User: What is this nanobody meant to bind, and how does it sit?
Target, the bacterial biopolymer transporter ExbD: MPDGTRCDILTDTHAIEVDFADKWAEAIGQSLKYATQTGKKAGIVLKLKDRGDEKHLKRLREMARHYSMDIEIFLHRAS
Starting nanobody: EVQLVESGGGLVQAGGSLRLSCAASGFTYPIIDMTWYRQAPGKEREWVAAITIGGRTGYADSVKGRFTISRDNSKNTVYLQMNSLKPEDTAVYYCNVLVLGRYLYLSDYWGQGTQVTVSS

Advisor: It lies across the target's strands and adjoining loops. CDR1 and CDR2 cover target Ile9, Val18, Phe20 and Val45, CDR3 lies along target Phe74 to His76, and the framework reaches target Lys49 and Ala78. Numbering is sequential along each chain, not by an antibody scheme. All structures and binding changes here come from a model's predictions, not from measurement. Each mutant is compared with the parent, the best design so far.

User: In CDR2, Thr52 rests on target Val18 and Phe20. What does Thr52 to Ile do?

Advisor: Predicted binding is unchanged, so the parent stays. Ile touches the same pair, apparently gaining little from its extra hydrophobicity.

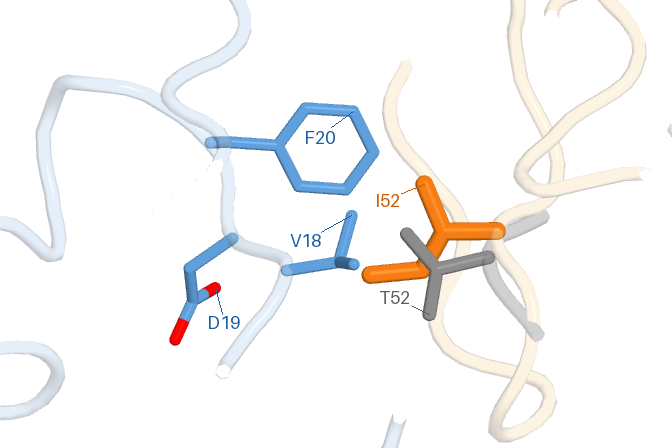
Thr52 to Ile beside target Val18, Asp19 and Phe20, with the old side chain gray, the new one orange and the target blue. In every panel, a dashed line is a polar contact in that particular model; the text goes by what most predictions agree on, which may be fewer bonds.

User: What about Leu104 to Phe with Asp108 to Gly, in CDR3? Leu104 touches target His14 and Phe74, and Asp108 hydrogen-bonds to target His76.

Advisor: The calculation disfavors the pair. Phe adds target Thr11 and Ile16, but Gly loses the hydrogen bond, and binder Leu106 leaves target Phe74 and Leu75. Either substitution could be responsible.

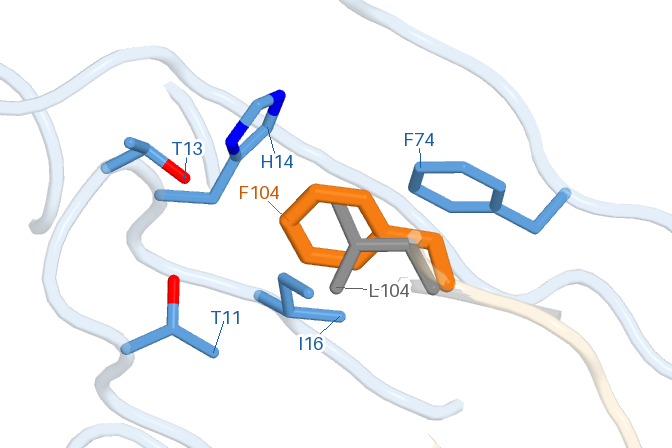
Leu104 to Phe, near target Thr11, His14, Ile16 and Phe74.

User: And Arg56 to Lys with Tyr105 to Thr? Arg56, in CDR2, forms salt bridges with target Asp8, Glu17 and Asp19, while Tyr105, in CDR3, has no stable contact.

Advisor: Predicted affinity increases, and this mutant becomes the parent. Lys keeps the bridges to Glu17 and Asp19 and a hydrogen bond to target Val18's backbone, and adds one to target Gln30. Thr105 makes no lasting contact. Neither substitution can be credited alone.

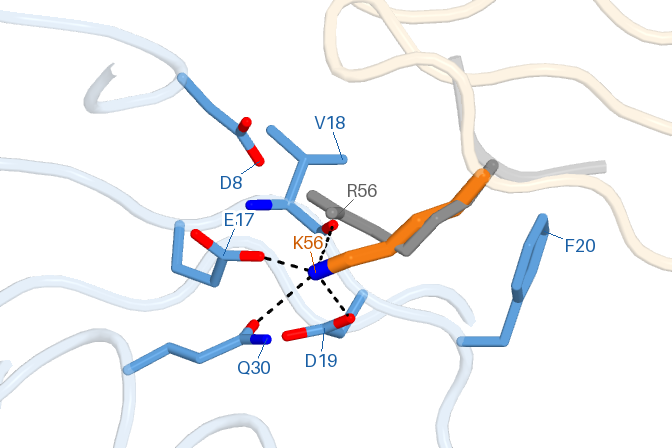
Arg56 to Lys, near target Asp8, Glu17, Val18, Asp19 and Gln30.

User: Ile53 in CDR2 leans on target Asp8. How does Ile53 to Asn fare?

Advisor: Predicted binding is reduced. Asn hydrogen-bonds to Asp8's backbone and touches target Ile9, but binder Ile32 and Leu100 both lose Ile9. The polar gain probably fails to repay that hydrophobic packing.

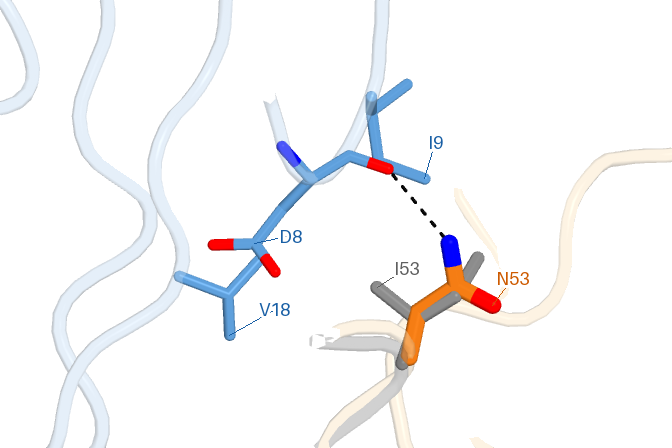
Ile53 to Asn, near target Asp8, Ile9 and Val18.

User: What of Thr57 to Trp, at a CDR2 position that only grazes target Phe20?

Advisor: It is predicted to stabilize the complex and is carried forward. Trp still only grazes Phe20, though binder Trp110 now meets target Ala78. The local contacts don't explain the gain.

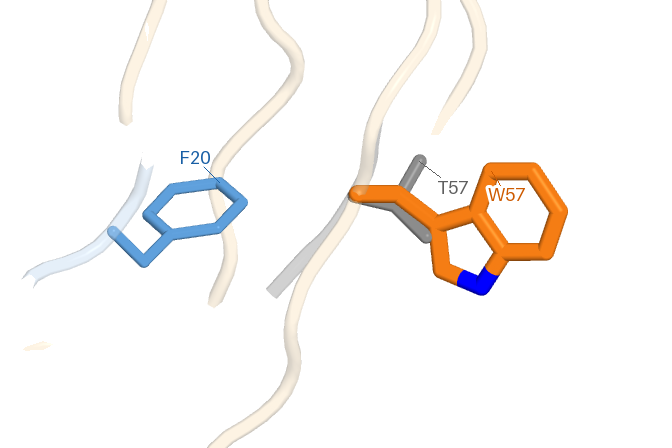
Thr57 to Trp, near target Phe20.

User: On this parent, what does Thr52 to Ile do against target Val18 and Phe20?

Advisor: Predicted affinity holds level, and Thr stays. Ile also reaches target Lys47, while gains and losses elsewhere seem to cancel.

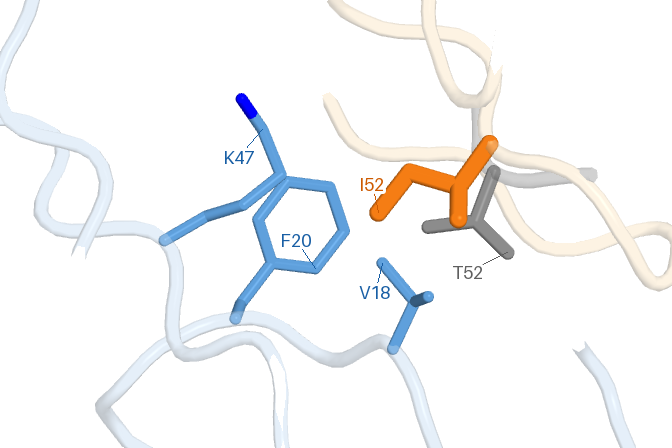
Thr52 to Ile, near target Val18, Phe20 and Lys47.

User: Ile32 in CDR1 sits against target Ile9, Val18 and Val45. What about Ile32 to Met?

Advisor: Predicted affinity decreases sharply. Met keeps those partners, but binder Leu100 loses Ile9 and binder Trp110 loses target Ala78. In this parent, the longer chain may disturb neighboring packing.

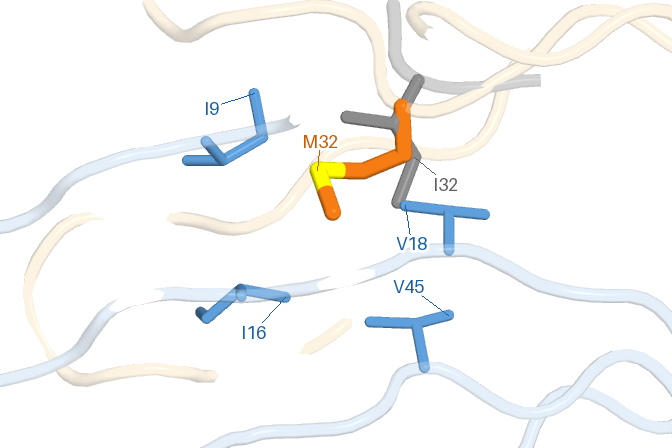
Ile32 to Met, near target Ile9, Val18 and Val45.

User: And Gly58 to Val? That CDR2 glycine hardly meets target Phe20.

Advisor: The calculation favors it, making this the new parent. Val packs against Phe20 and target Lys49, and framework Trp47 gains a hydrogen bond to target Asp50. A small hydrophobic side chain likely fills space that glycine leaves empty.

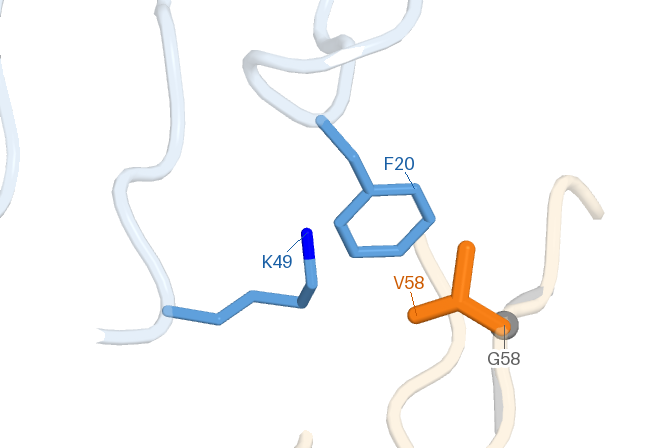
Gly58 to Val, near target Phe20 and Lys49.

User: With Val58 present, what does Thr52 to Ile do at its contact with target Val18 and Phe20?

Advisor: Now it is predicted to destabilize the complex strongly. Ile keeps both partners, but hydrogen bonds from binder Thr35 to target Lys47 and binder Trp47 to target Asp50 disappear. With Val58 also against Phe20, there may be no room left for extra bulk.

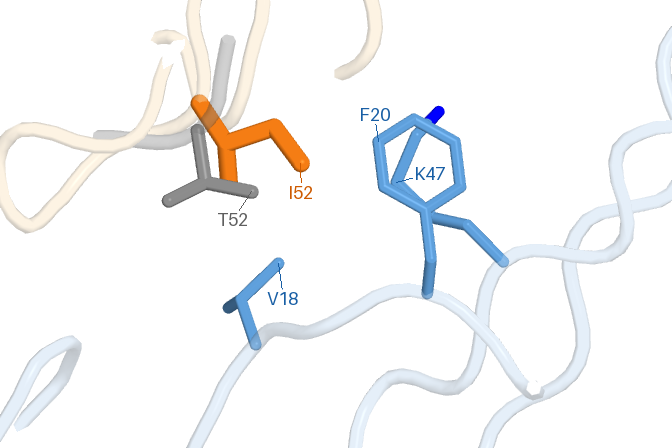
Thr52 to Ile, with target Val18, Phe20 and Lys47.

User: How about Val58 to Leu, where Val touches target Phe20 and Lys49?

Advisor: Predicted binding is reduced. Leu retains both, but binder Trp47 loses target Asp50, and binder Asp108 loses its bond to target Ser79's backbone. Leu is probably too large here.

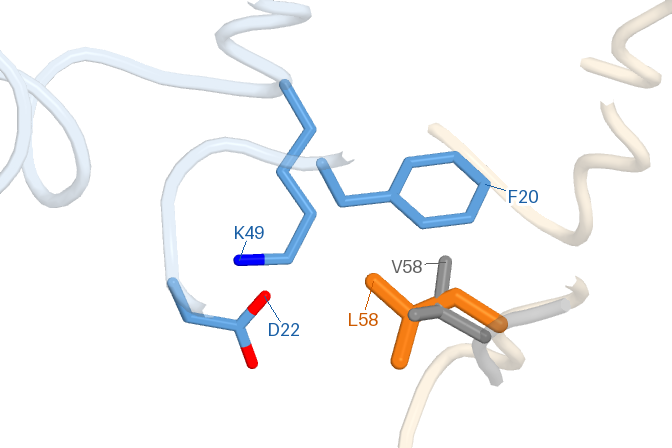
Val58 to Leu, near target Phe20, Asp22 and Lys49.

User: Leu98 in CDR3 packs against target His76. What happens with Leu98 to Gly?

Advisor: Predicted binding is improved, and Gly98 joins the parent. Gly scarcely touches His76, but binder Asp33 gives up its salt bridge with target Lys47 to hydrogen-bond to His76, while binder Thr35 packs against Lys47. Removing the side chain seems to make room for this rearrangement.

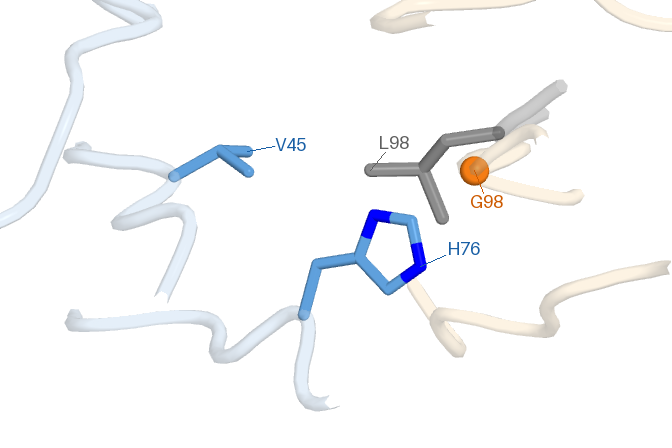
Leu98 to Gly, near target Val45 and His76.

User: And Ile32 to Lys, where Ile now contacts target Ile9 and Val45?

Advisor: The calculation heavily disfavors it. Lys touches Ile9 and target Val18 but loses Val45, and its charge is probably costly on this hydrophobic patch.

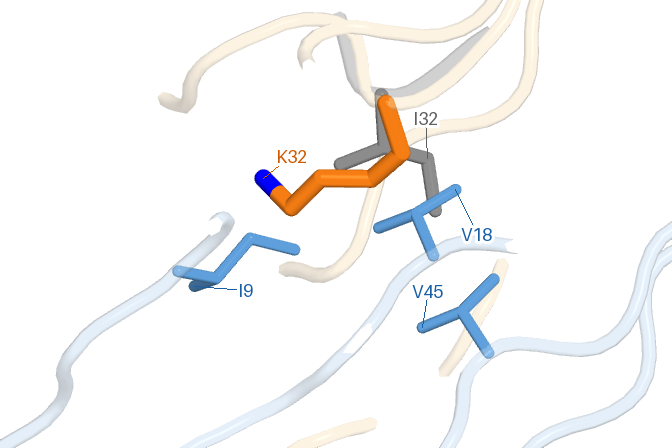
Ile32 to Lys, near target Ile9, Val18 and Val45.

User: What about Gly98 to Pro, given Gly's faint contact with target His76?

Advisor: Predicted affinity falls steeply. Pro packs against His76, and binder Asp33 loses that residue and returns to target Lys47. Like Leu, Pro appears to obstruct Asp33, and it may also strain the backbone.

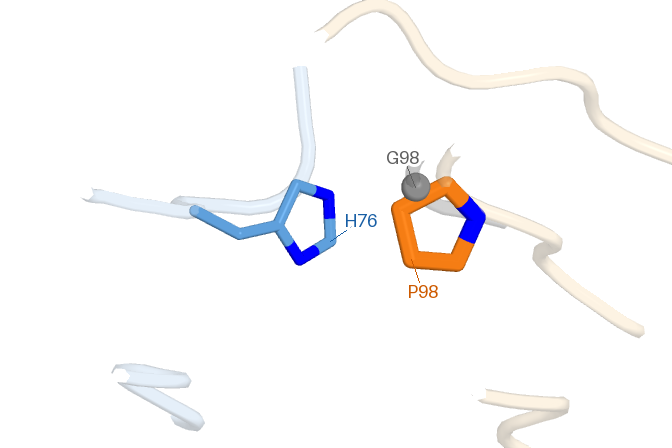
Gly98 to Pro, near target His76.

User: Take Ala50 to Gln with Asp108 to Leu. Ala50 in CDR2 touches target Phe20, and Asp108 contacts target His76 and Ala78 and hydrogen-bonds to target Ser79.

Advisor: Together they are predicted to destabilize the complex greatly. Gln hydrogen-bonds to target Lys47, but framework Tyr37 loses its bonds to Lys47 and target Lys49's backbone. Leu keeps only His76. Both losses could matter, and this mutant can't separate them.

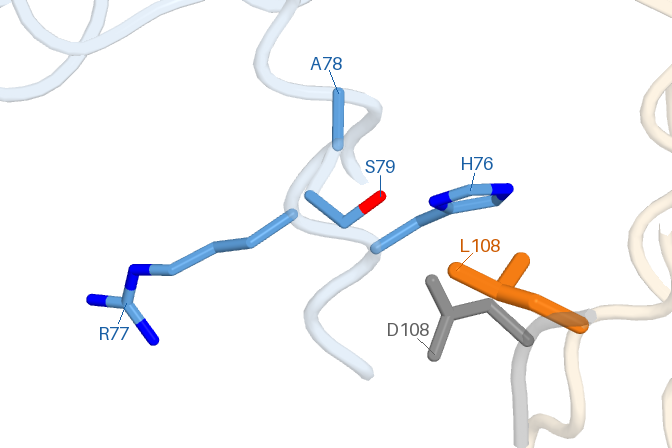
Asp108 to Leu, near target His76, Arg77, Ala78 and Ser79.

User: Lys56 now bridges target Asp8, Glu17 and Asp19. What does Lys56 to Arg do?

Advisor: Predicted binding is essentially the same, so Lys remains. Arg makes the same contacts, suggesting that either positive side chain suits this acidic cluster.

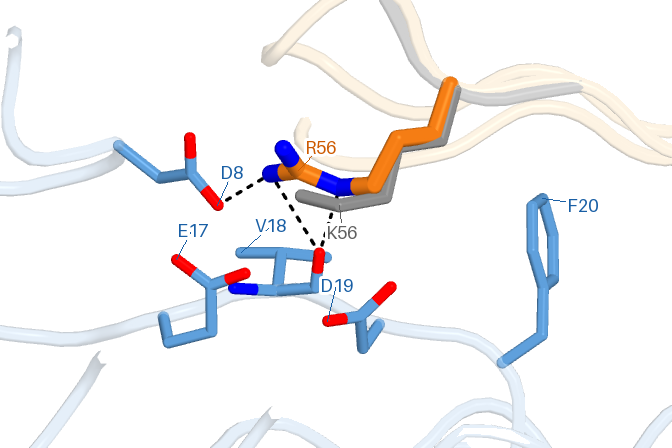
Lys56 to Arg, near target Asp8, Glu17, Val18 and Asp19.

User: And Asp108 to Tyr, replacing those contacts with target His76, Ala78 and Ser79?

Advisor: Predicted affinity decreases. Tyr keeps His76 and bonds to target Leu75's backbone, but both it and binder Trp110 lose hydrogen bonds to Ser79. The short Asp likely fits this end of the target better.

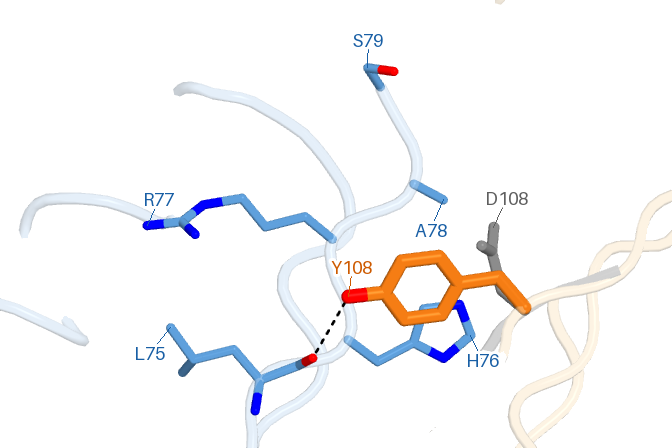
Asp108 to Tyr, near target Leu75, His76, Ala78 and Ser79.

User: What does Ile32 to Met do in the current parent, where Ile touches target Ile9 and Val45?

Advisor: This time predicted binding is unchanged, and Ile stays. Met adds target Val18 without costing contacts elsewhere. The parent has since gained Val58 and Gly98, so tolerance for Met seems to depend on its surroundings.

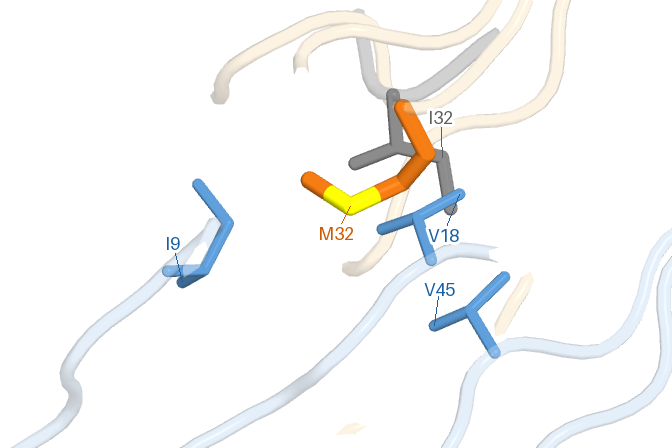
Ile32 to Met, with target Ile9, Val18 and Val45.

User: And Trp57 to Thr, where Trp just brushes target Phe20?

Advisor: The calculation has no clear preference, so Trp stays. Thr brushes Phe20 too, and binder Thr35 loses target Lys47. Trp's earlier advantage doesn't show in this parent.

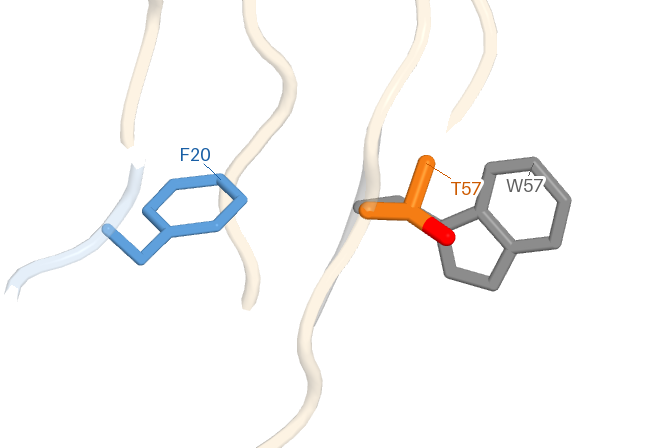
Trp57 to Thr, near target Phe20.

User: Which design is best overall?

Advisor: The one carrying Arg56 to Lys, Thr57 to Trp, Gly58 to Val, Leu98 to Gly and Tyr105 to Thr. Its predicted binding is far better than the starting design's, and its interface is confidently modelled.
Final nanobody: EVQLVESGGGLVQAGGSLRLSCAASGFTYPIIDMTWYRQAPGKEREWVAAITIGGKWVYADSVKGRFTISRDNSKNTVYLQMNSLKPEDTAVYYCNVGVLGRYLTLSDYWGQGTQVTVSS

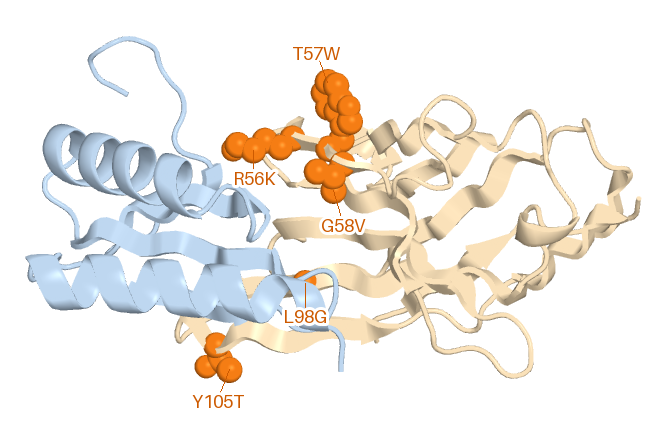
The final complex, with the target pale blue, the binder pale orange and side chains that differ from the start as orange spheres.

User: So what does this target want from a binder?

Advisor: The predictions favor closely fitted hydrophobic packing on the strands, with polar contacts around it. Binder Ile32 and Ile53 cover target Ile9, Val18 and Val45, and compact Ala50, Thr52 and Val58 surround target Phe20. Binder Leu100, Leu104 and Leu106 cover target Phe74 to His76.

Binder position 56 suits Lys or Arg, facing target Asp8, Glu17 and Asp19. Gly is favored at binder position 98, apparently letting Asp33 reach target His76. Binder Asp108 and Trp110 hydrogen-bond to target Ser79, while framework Tyr37 and Trp47 hold target Lys47, Lys49 and Asp50.

On the binder, the predictions argue against Lys at 32, Asn at 53, Leu at 58, Leu or Pro at 98, and Tyr at 108. Ile at 52 and Met at 32 are neutral at best and strongly disfavored in some parents, so each substitution needs judging alongside its neighbors.